The target was ribosomal RNA large subunit methyltransferase H, from bacteria.

Target sequence: MNKVTLLAVGSVKTAWAKEGCDQYLDRIDIDVIEVPASKQKDELKQKEEDSDALLKRLEKMKGEVWVLDDTGISMTSLTFAKTLEKCRDCSVPLIFVLGGAFGLTDAVRQRGDTLLRLSEMVLPHELCRVVFLEQLYRAHQIQKGTGYHH

Starting minibinder sequence: GPELDPSKFSKMKSPERPFFYVLDELGVLQELLAVAYGAGEDNSPEAKAARQQRALEELREKMEEHGVPEEDQEAVLSVFSEMLDQ

Modelled complex:
């Protein structure tokens, strides 16, 4: 058994994003920690402030840091499920990091123990969180052998 | 295969719950998003709109195949359309 945490920037705002996240969160054992989203209007400044907040929060946490980033490695759902199972069996705490609307700085990527690409697709920001939680739920279903994944 | 229970739709008070119920029972979120947001292809607004429309049509077809009543199909498609219109 291991602790799994999602460290993310801000909360989801739209009704479908809230419902989507809640449905998967009710079914998986994950803690969600949200740092306040930057109020800067400049994209670069917002990206930097969001990233600094994530890094500061990470200083207080223990575990393997998996940064969700489009430059990271891709995994099939089967490989992801097996990797999560290994971490659980070894009692390795996991911290997934999801950036804000304008992404992450290189400092956050360098902090990551693993960079993971969420999907091949360019997705709207709130949809990224829903998709991540669904992918985690899907990994759980693979481990349980429920047939959810085909 | 998966089987949607039509009686559950009438008990759902939030318009978003029918959509996530269908996605959960059919396990098709990733498949539909791959249709809607396909990578490495034409990125014009017209091509993106066409892919999104195809994803909506594909979800409708899946619901038809599983006997989802038309009124519930409309509720589900409305939420999916809202999600894609980001």
């Amino acid at each position: 058994m291991n602790k799994v945490t999602l460290l993310a920037v801000g909360s989801v705002k739209t009704a479908w994003a809230k419902e989507g996240c809640d449905q998967y969160l009710d079914r998986i054992d994950i803690d969600v920690i949200e740092v306040p989203a930057s109020k800067q209007k400049d994209e670069l400044k917002q990206k930097e402030e969001d990233s600094d907040a994530l890094l500061k929060r990470l200083e207080k946490m223990k575990g393997e840091v998996w940064v969700l980033d489009d430059t990271g490695i891709s995994m099939t759902s089967l490989t992801f499920a097996k990797t999560l199972e290994k971490c659980r069996d070894c009692s390795v705490p996991l911290i997934f990091v999801l950036g804000g609307a304008f992404g992450l700085t290189d400092a956050v990527r360098q902090r990551g123990d693993t960079l993971l690409r969420l999907s091949e697709m360019v997705l709207p920001h709130e949809l990224c969180r829903v998709v991540f939680l669904e992918q985690l739920y899907r990994a759980h279903q693979i481990q349980k052998g429920t047939g959810y994944h085909h | 295969g998966p089987e949607l229970d039509p009686s559950k739709f009438s008990k759902m008070k939030s318009p978003e719950r029918p959509f996530f119920y269908v996605l959960d029972e059919l396990g098709v979120l990733q498949e539909l998003l791959a249709v809607a947001y396909g990578a490495g292809e034409d990125n014009s607004p017209e091509a993106k709109a066409a892919r999104q429309q195809r994803a909506l049509e594909e979800l409708r077809e899946k619901m038809e195949e599983h006997g989802v009543p038309e009124e519930d199909q409309e509720a589900v498609l409305s939420v999916f359309s809202e999600m894609l219109d980001q």

Every structure described here was computed, and every binding outcome is a prediction drawn from those models rather than a measurement.

## Step 1: R17K, D24P and H66N

Together, the swaps R17K, D24P and H66N made predicted binding much weaker than for the starting design, which remained the template, meaning the best design so far. In binder helix 2, Arg17 had rested against target Glu19, and Asp24 had formed a salt bridge with target Arg27. His66, in helix 4, had no stable contact. The variant could not be placed reliably on the target. Proline removes the charge and tends to disrupt helices, making it the likeliest culprit, although it was not tested alone.

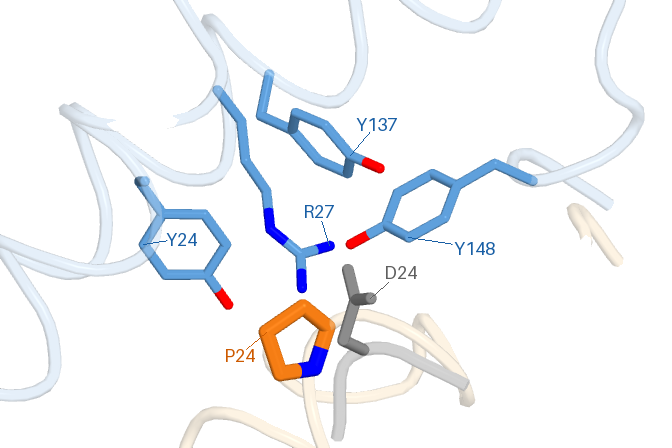
D24P is shown near target Tyr24, Arg27, Tyr137 and Tyr148, with the old side chain gray, the new one orange and target residues blue. Throughout, dashed lines are the polar contacts of just the one model drawn; a bond that most other predictions lack is treated as absent in the text.

## Step 2: L33D

L33D, in binder helix 3, was strongly disfavored by the calculation. Leu33 had nestled against target Met121 and Leu127, and with aspartate no dependable binding arrangement emerged. Burying a carboxylate among nonpolar side chains strips away its water without supplying a polar partner, which probably explains the loss.

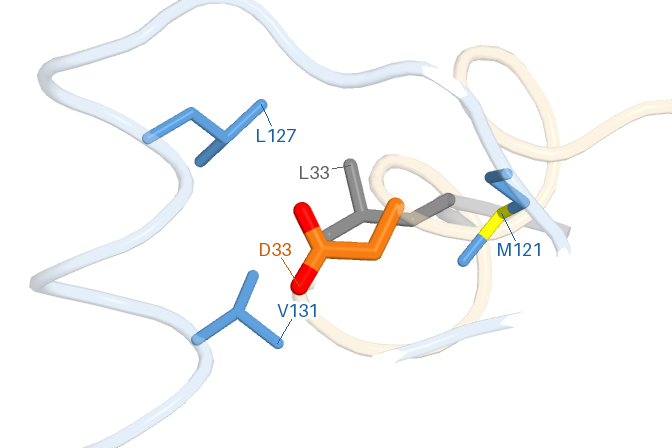
L33D is overlaid on the earlier design's pose, beside target Met121, Leu127 and Val131.

## Step 3: S14R

The loop swap S14R left predicted binding essentially unchanged and was not kept. Ser14 had only grazed target Glu19, and arginine found no lasting partner. Nearby, binder Glu16 lost its contacts, while Phe20 and Tyr21 gained backbone hydrogen bonds to target Gln23, and Phe20 reached target Leu127. These shifts may have offset one another.

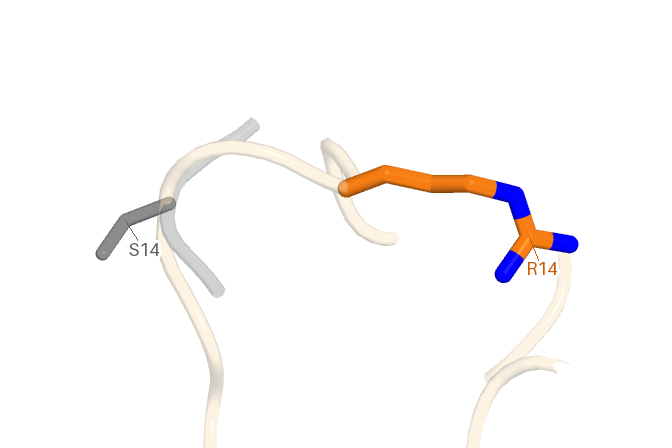
S14R is shown with the old binder overlaid on the new pose and no target residue near enough to draw.

## Step 4: R17K, Y21Q and M83F

A variant carrying R17K, Y21Q and M83F was predicted to bind far worse. In the template, Arg17 met target Glu19, Tyr21 brushed target Gln23, and Met83 in helix 5 lay against target Trp16 and Leu127. Afterward, the binder's position was uncertain. A rigid ring may fit poorly where flexible methionine sat, but R17K, shared with step 1, and Y21Q could also have contributed.

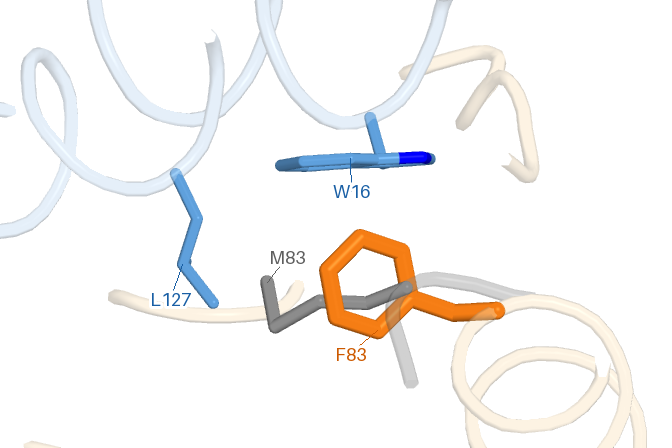
M83F is overlaid on the earlier design's pose, beside target Trp16 and Leu127.

## Step 5: E16M, D24P and L29I

Combining E16M, D24P and L29I sharply reduced predicted binding. Glu16 in helix 2 had contacted target Ala15, Trp16 and Glu19, Asp24 had paired with target Arg27, and Leu29 in helix 3 had leaned on target Glu134. The variant gave no trustworthy complex. A helical proline was again suspect, though its effect could not be separated from the other swaps.

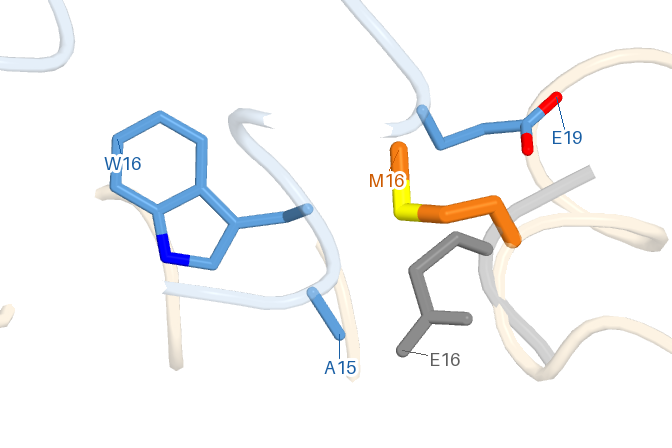
E16M is overlaid on the earlier design's pose, beside target Ala15, Trp16 and Glu19.

## Step 6: L33I

With L33I, predicted binding was improved, and the variant became the template. Isoleucine kept leucine's contacts with target Met121 and Leu127 and also reached Leu123. Elsewhere, binder Phe20 gained a backbone hydrogen bond to target Gln23. Isoleucine has the same size and nonpolar character as leucine but branches closer to the backbone, a shape that apparently suited the hydrophobic patch in this design.

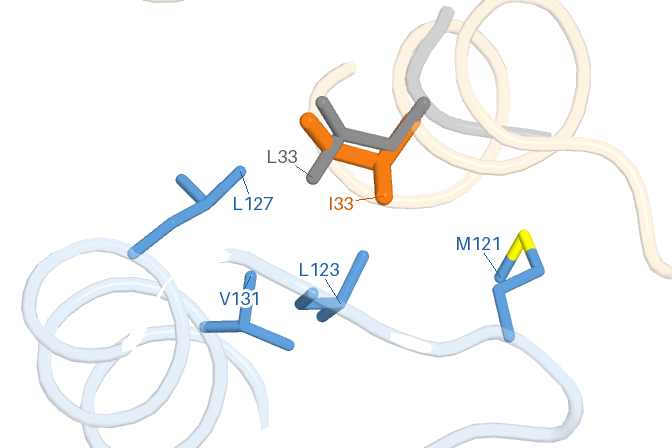
L33I is shown among target Met121, Leu123, Leu127 and Val131.

## Step 7: E16A

E16A was predicted to destabilize the complex severely. Glu16 had stretched along target Ala15, Trp16 and Glu19, and the alanine variant had no well-defined placement. Glutamate's methylene groups can make useful nonpolar contact, and alanine was probably too short to replace them. Losing the charge may also have mattered.

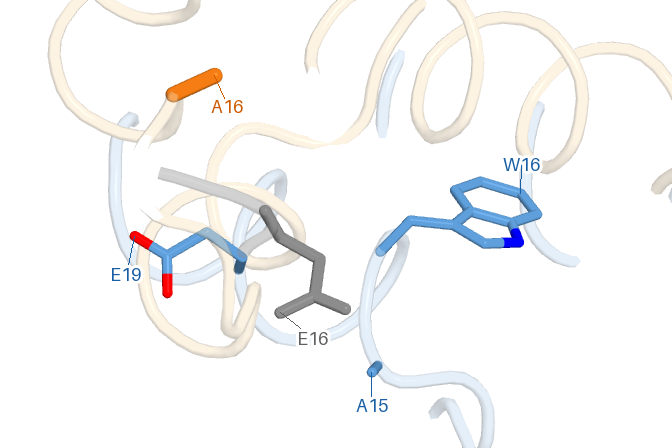
E16A is overlaid on the earlier design's pose, next to target Ala15, Trp16 and Glu19.

## Step 8: I33Y

After I33Y, predicted binding was much weaker. Ile33 had fitted against target Met121, Leu123 and Leu127, whereas the tyrosine variant could not be positioned with confidence. Its large ring and polar hydroxyl were probably hard to accommodate. Taken with the aspartate result, this suggested that position 33 needed both nonpolar chemistry and moderate size.

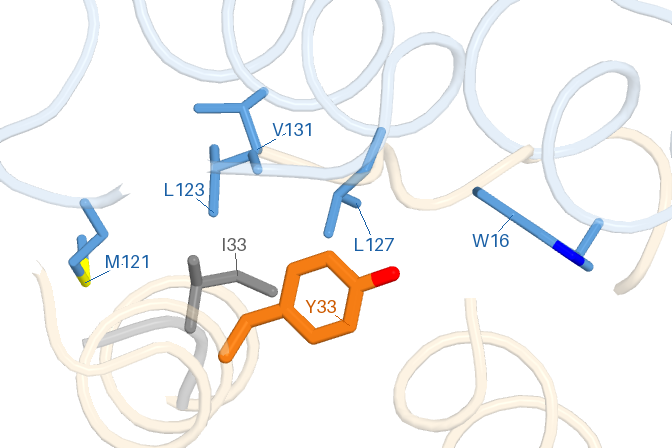
I33Y is overlaid on the earlier design's pose, among target Trp16, Met121, Leu123, Leu127 and Val131.

## Step 9: A39G

The calculation was largely indifferent to A39G, so the template kept alanine. Ala39, in a binder loop, had touched target Glu120, and glycine made no persistent contact. The methyl group therefore seemed to contribute little.

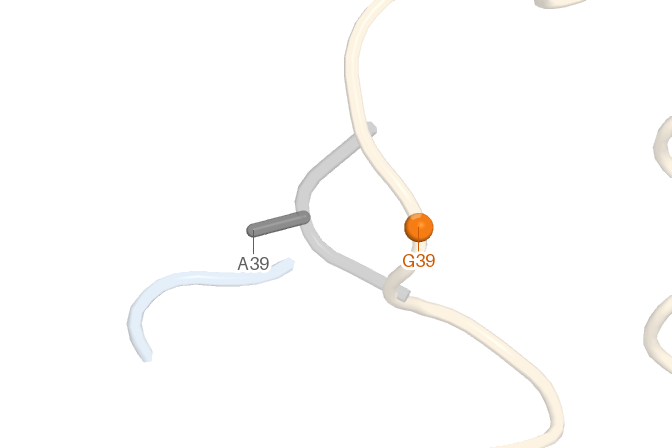
A39G is shown with the old binder overlaid on the new pose and no target residue within drawing range.

## Step 10: L23Y, L29Q and Q86M

The set L23Y, L29Q and Q86M was heavily disfavored by the calculation. Leu23 in helix 2 had skimmed target Tyr148, Leu29 had adjoined target Glu134, and the terminal Gln86 had lain against target Trp16 and Pro124. No reliable complex was obtained, so the contacts could not show which swap was responsible.

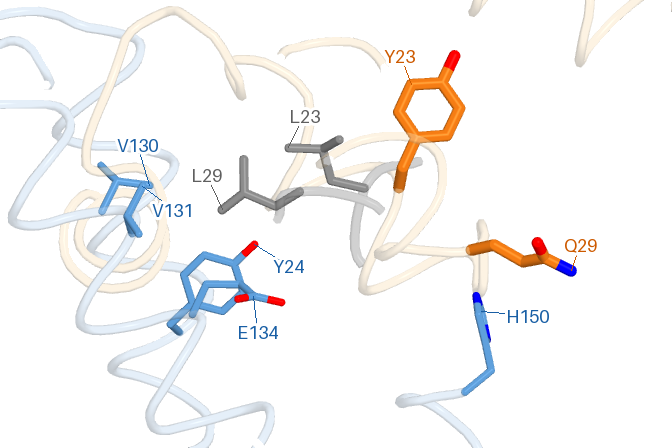
L29Q and L23Y are overlaid on the earlier design's pose, near target Tyr24, Val130, Val131, Glu134 and His150.

## Step 11: A34W

A34W, in helix 3, greatly reduced predicted binding. Ala34 had sat against target Met121, but tryptophan made only glancing contact with target Glu120. Binder Phe20 also lost its backbone hydrogen bond to target Gln23. The bulky indole may have lacked room where a methyl group fitted, disturbing how the binder was seated.

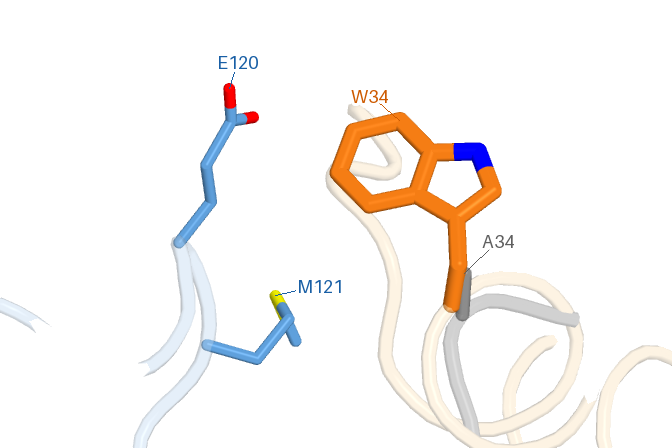
A34W is shown beside target Glu120 and Met121.

## Step 12: D24M

D24M was predicted to stabilize the complex and joined Ile33 in the template. Asp24 had formed a salt bridge with target Arg27, while methionine lay against that same arginine and also Gln23, Tyr24 and Tyr137. Binder Phe20 gained contact with target Tyr24 and gave up its backbone hydrogen bond to Gln23.

A surface salt bridge competes with water and can be worth less than it appears. Methionine can bend around aromatic rings and the hydrocarbon portion of arginine, and this broader packing plausibly outweighed the lost charge pair.

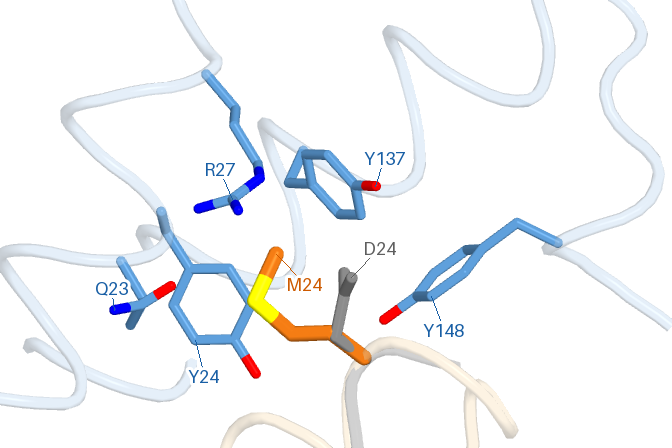
D24M is shown among target Gln23, Tyr24, Arg27, Tyr137 and Tyr148.

## Step 13: I33L

The reversal I33L left predicted binding about the same, and the template retained isoleucine. Leucine touched target Met121 and Leu127 but not Leu123. Binder Gln30 switched its hydrogen bond from target Ser77 to Glu134, and binder Ala34 lost contact with target Met121. Isoleucine's earlier advantage was thus not evident with Met24 present, a reminder that a swap's value can depend on the rest of the design.

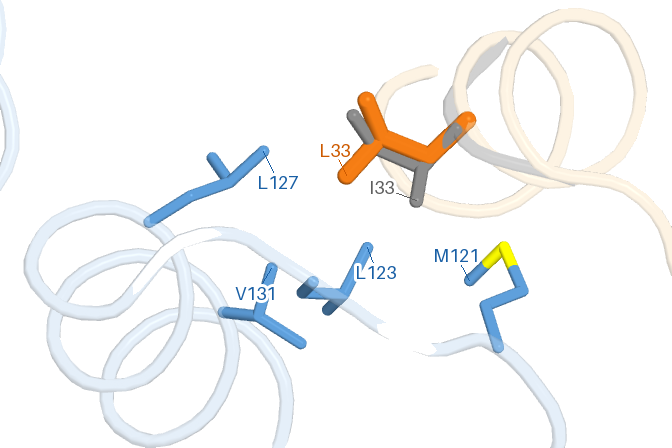
I33L is shown beside target Met121, Leu123, Leu127 and Val131.

## Step 14: M12F, P18A and I33L

With M12F, P18A and I33L together, predicted binding was stronger, and all three entered the template. Leu33 again gave up target Leu123, with the same shifts at binder Gln30 and Ala34. Neither position 12, in a loop, nor position 18, in helix 2, held a consistent target contact before or after.

Because I33L alone had been neutral, the gain presumably involved one or both of the other swaps, although the contacts did not explain it. Replacing proline with alanine might have steadied helix 2, but that swap was never isolated.

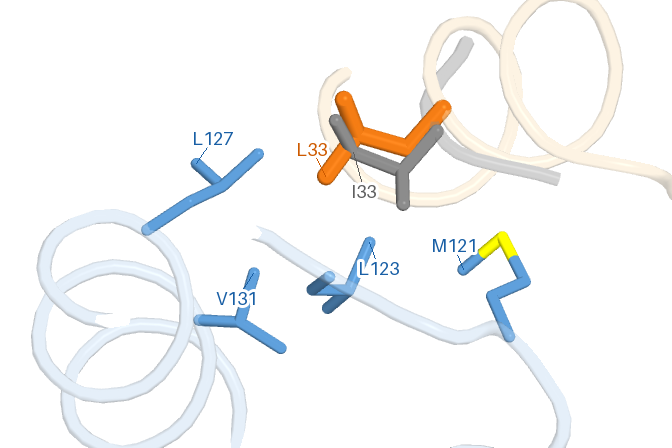
I33L, from this three-swap variant, is shown with target Met121, Leu123, Leu127 and Val131.

## Step 15: R17H, F20H and M24L

The helix 2 variant with R17H, F20H and M24L was predicted to bind worse. His17 still touched target Glu19 and gained a backbone hydrogen bond to Gln23, but lacked arginine's salt bridge to Glu19. His20 hydrogen-bonded to the backbone of target Trp16 and Gly20 and met Gln23, while losing phenylalanine's contacts with Tyr24 and Val130. Leu24 kept target Tyr24 and Arg27 but missed Gln23 and Tyr137. The new hydrogen bonds apparently did not repay these losses, though no single swap could be blamed.

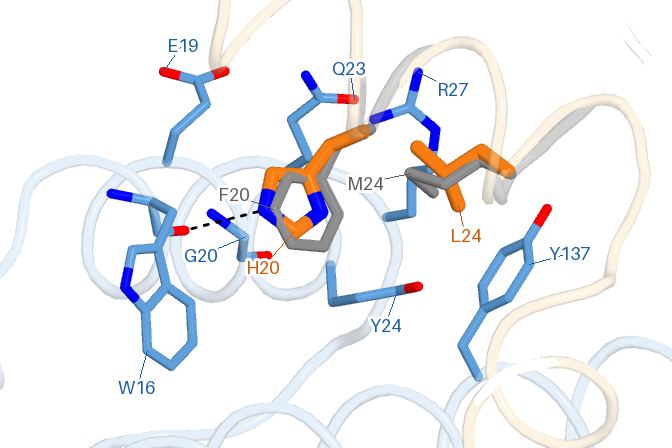
F20H and M24L are shown with target Trp16, Glu19, Gly20, Gln23, Tyr24, Arg27 and Tyr137.

## Step 16: E16W, L23K and Q86F

Introducing E16W, L23K and Q86F weakened predicted binding drastically. Glu16 had lined target Ala15, Trp16 and Glu19, Leu23 had lightly touched target Tyr24 and Tyr148, and Gln86 had met target Trp16 and Pro124. The model found no convincing orientation for the variant. The new rings may have crowded target Trp16, or lysine may have upset the binder's own packing.

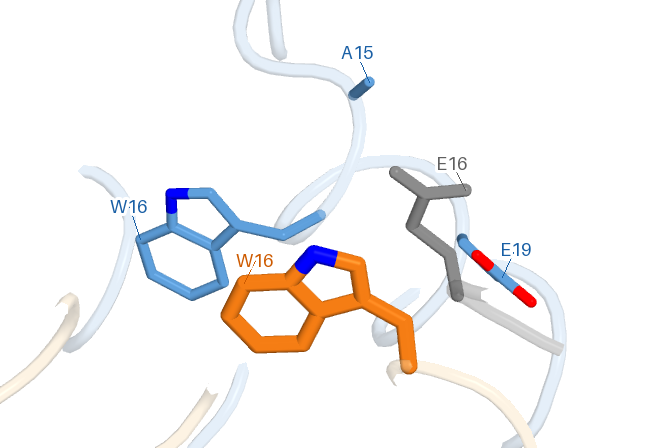
E16W is overlaid on the earlier design's pose, near target Ala15, Trp16 and Glu19.

## Step 17: F20V

On its own, F20V was strongly disfavored by the calculation. Valine stayed against target Glu19 and Gly20 and touched Gln23, but no longer reached Tyr24 or Val130. Binder Leu33 also lost target Met121, and a new hydrogen bond from binder Gln86 to target Glu126 did not compensate. Nonpolar character alone seemed insufficient without the ring's reach.

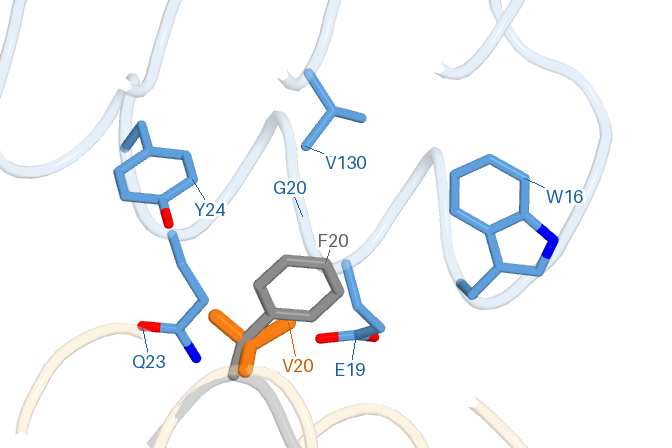
F20V is shown among target Trp16, Glu19, Gly20, Gln23, Tyr24 and Val130.

## Step 18: F20E

F20E was predicted to destabilize the complex greatly, leaving the template as it was. Like valine, glutamate contacted target Glu19, Gly20 and Gln23 while missing Tyr24 and Val130. It also put a negative charge beside target Glu19. Histidine, valine and glutamate had all lost the same hydrophobic partners, which made that loss the simplest shared explanation.

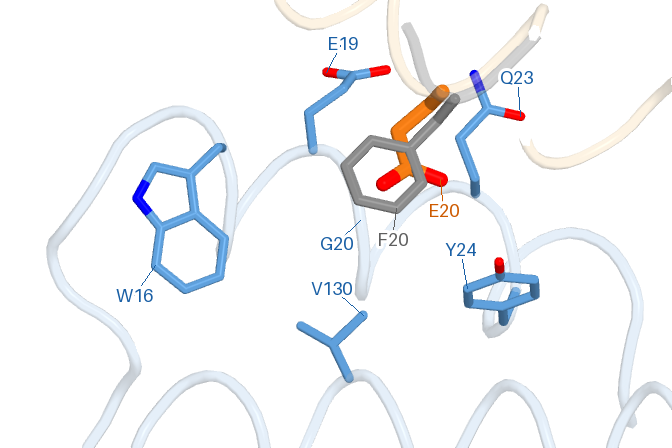
F20E is shown among target Trp16, Glu19, Gly20, Gln23, Tyr24 and Val130.

## The final design

The best design overall came from step 14 and was predicted to bind far better than the start. It carried M12F, P18A and D24M, with position 33 returned to its original leucine.

Final sequence: GPELDPSKFSKFKSPERAFFYVLMELGVLQELLAVAYGAGEDNSPEAKAARQQRALEELREKMEEHGVPEEDQEAVLSVFSEMLDQ

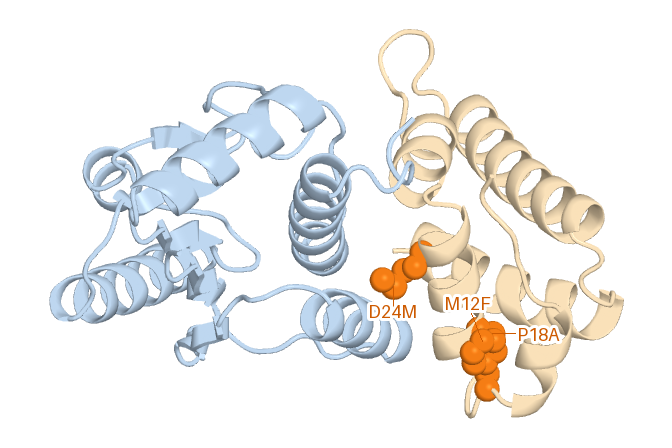
The whole final complex is shown with the target pale blue, the binder pale orange and side chains that differ from the start as orange spheres.

## What the predictions favored

On binder helix 2, the predictions favored phenylalanine at position 20, reaching past target Gly20 to Tyr24 and Val130, and a long, flexible, nonpolar methionine at position 24, against target Gln23, Tyr24, Arg27 and Tyr137. Glutamate at position 16, beside target Trp16, was much preferred to alanine. On helix 3, position 33 called for leucine or isoleucine against target Met121 and Leu127, and position 34 fared far better with alanine than with tryptophan.

Other binder residues completed the modeled interface but were never swapped alone, so their requirements were less certain. Arg17 formed a salt bridge with target Glu19, while Gly27, Leu29 and Gln30 engaged the region of target Glu134 and Arg138. Tyr37 covered target Met121, Leu123, Pro124 and Leu127, and binder Glu82, Met83 and Gln86 gathered around target Trp16.

The predictions argued against a small or charged residue at position 20, a charged or bulky one at position 33, and probably proline at position 24. Overall, they favored well-fitted nonpolar side chains on intact helices, even at the cost of a salt bridge or hydrogen bond.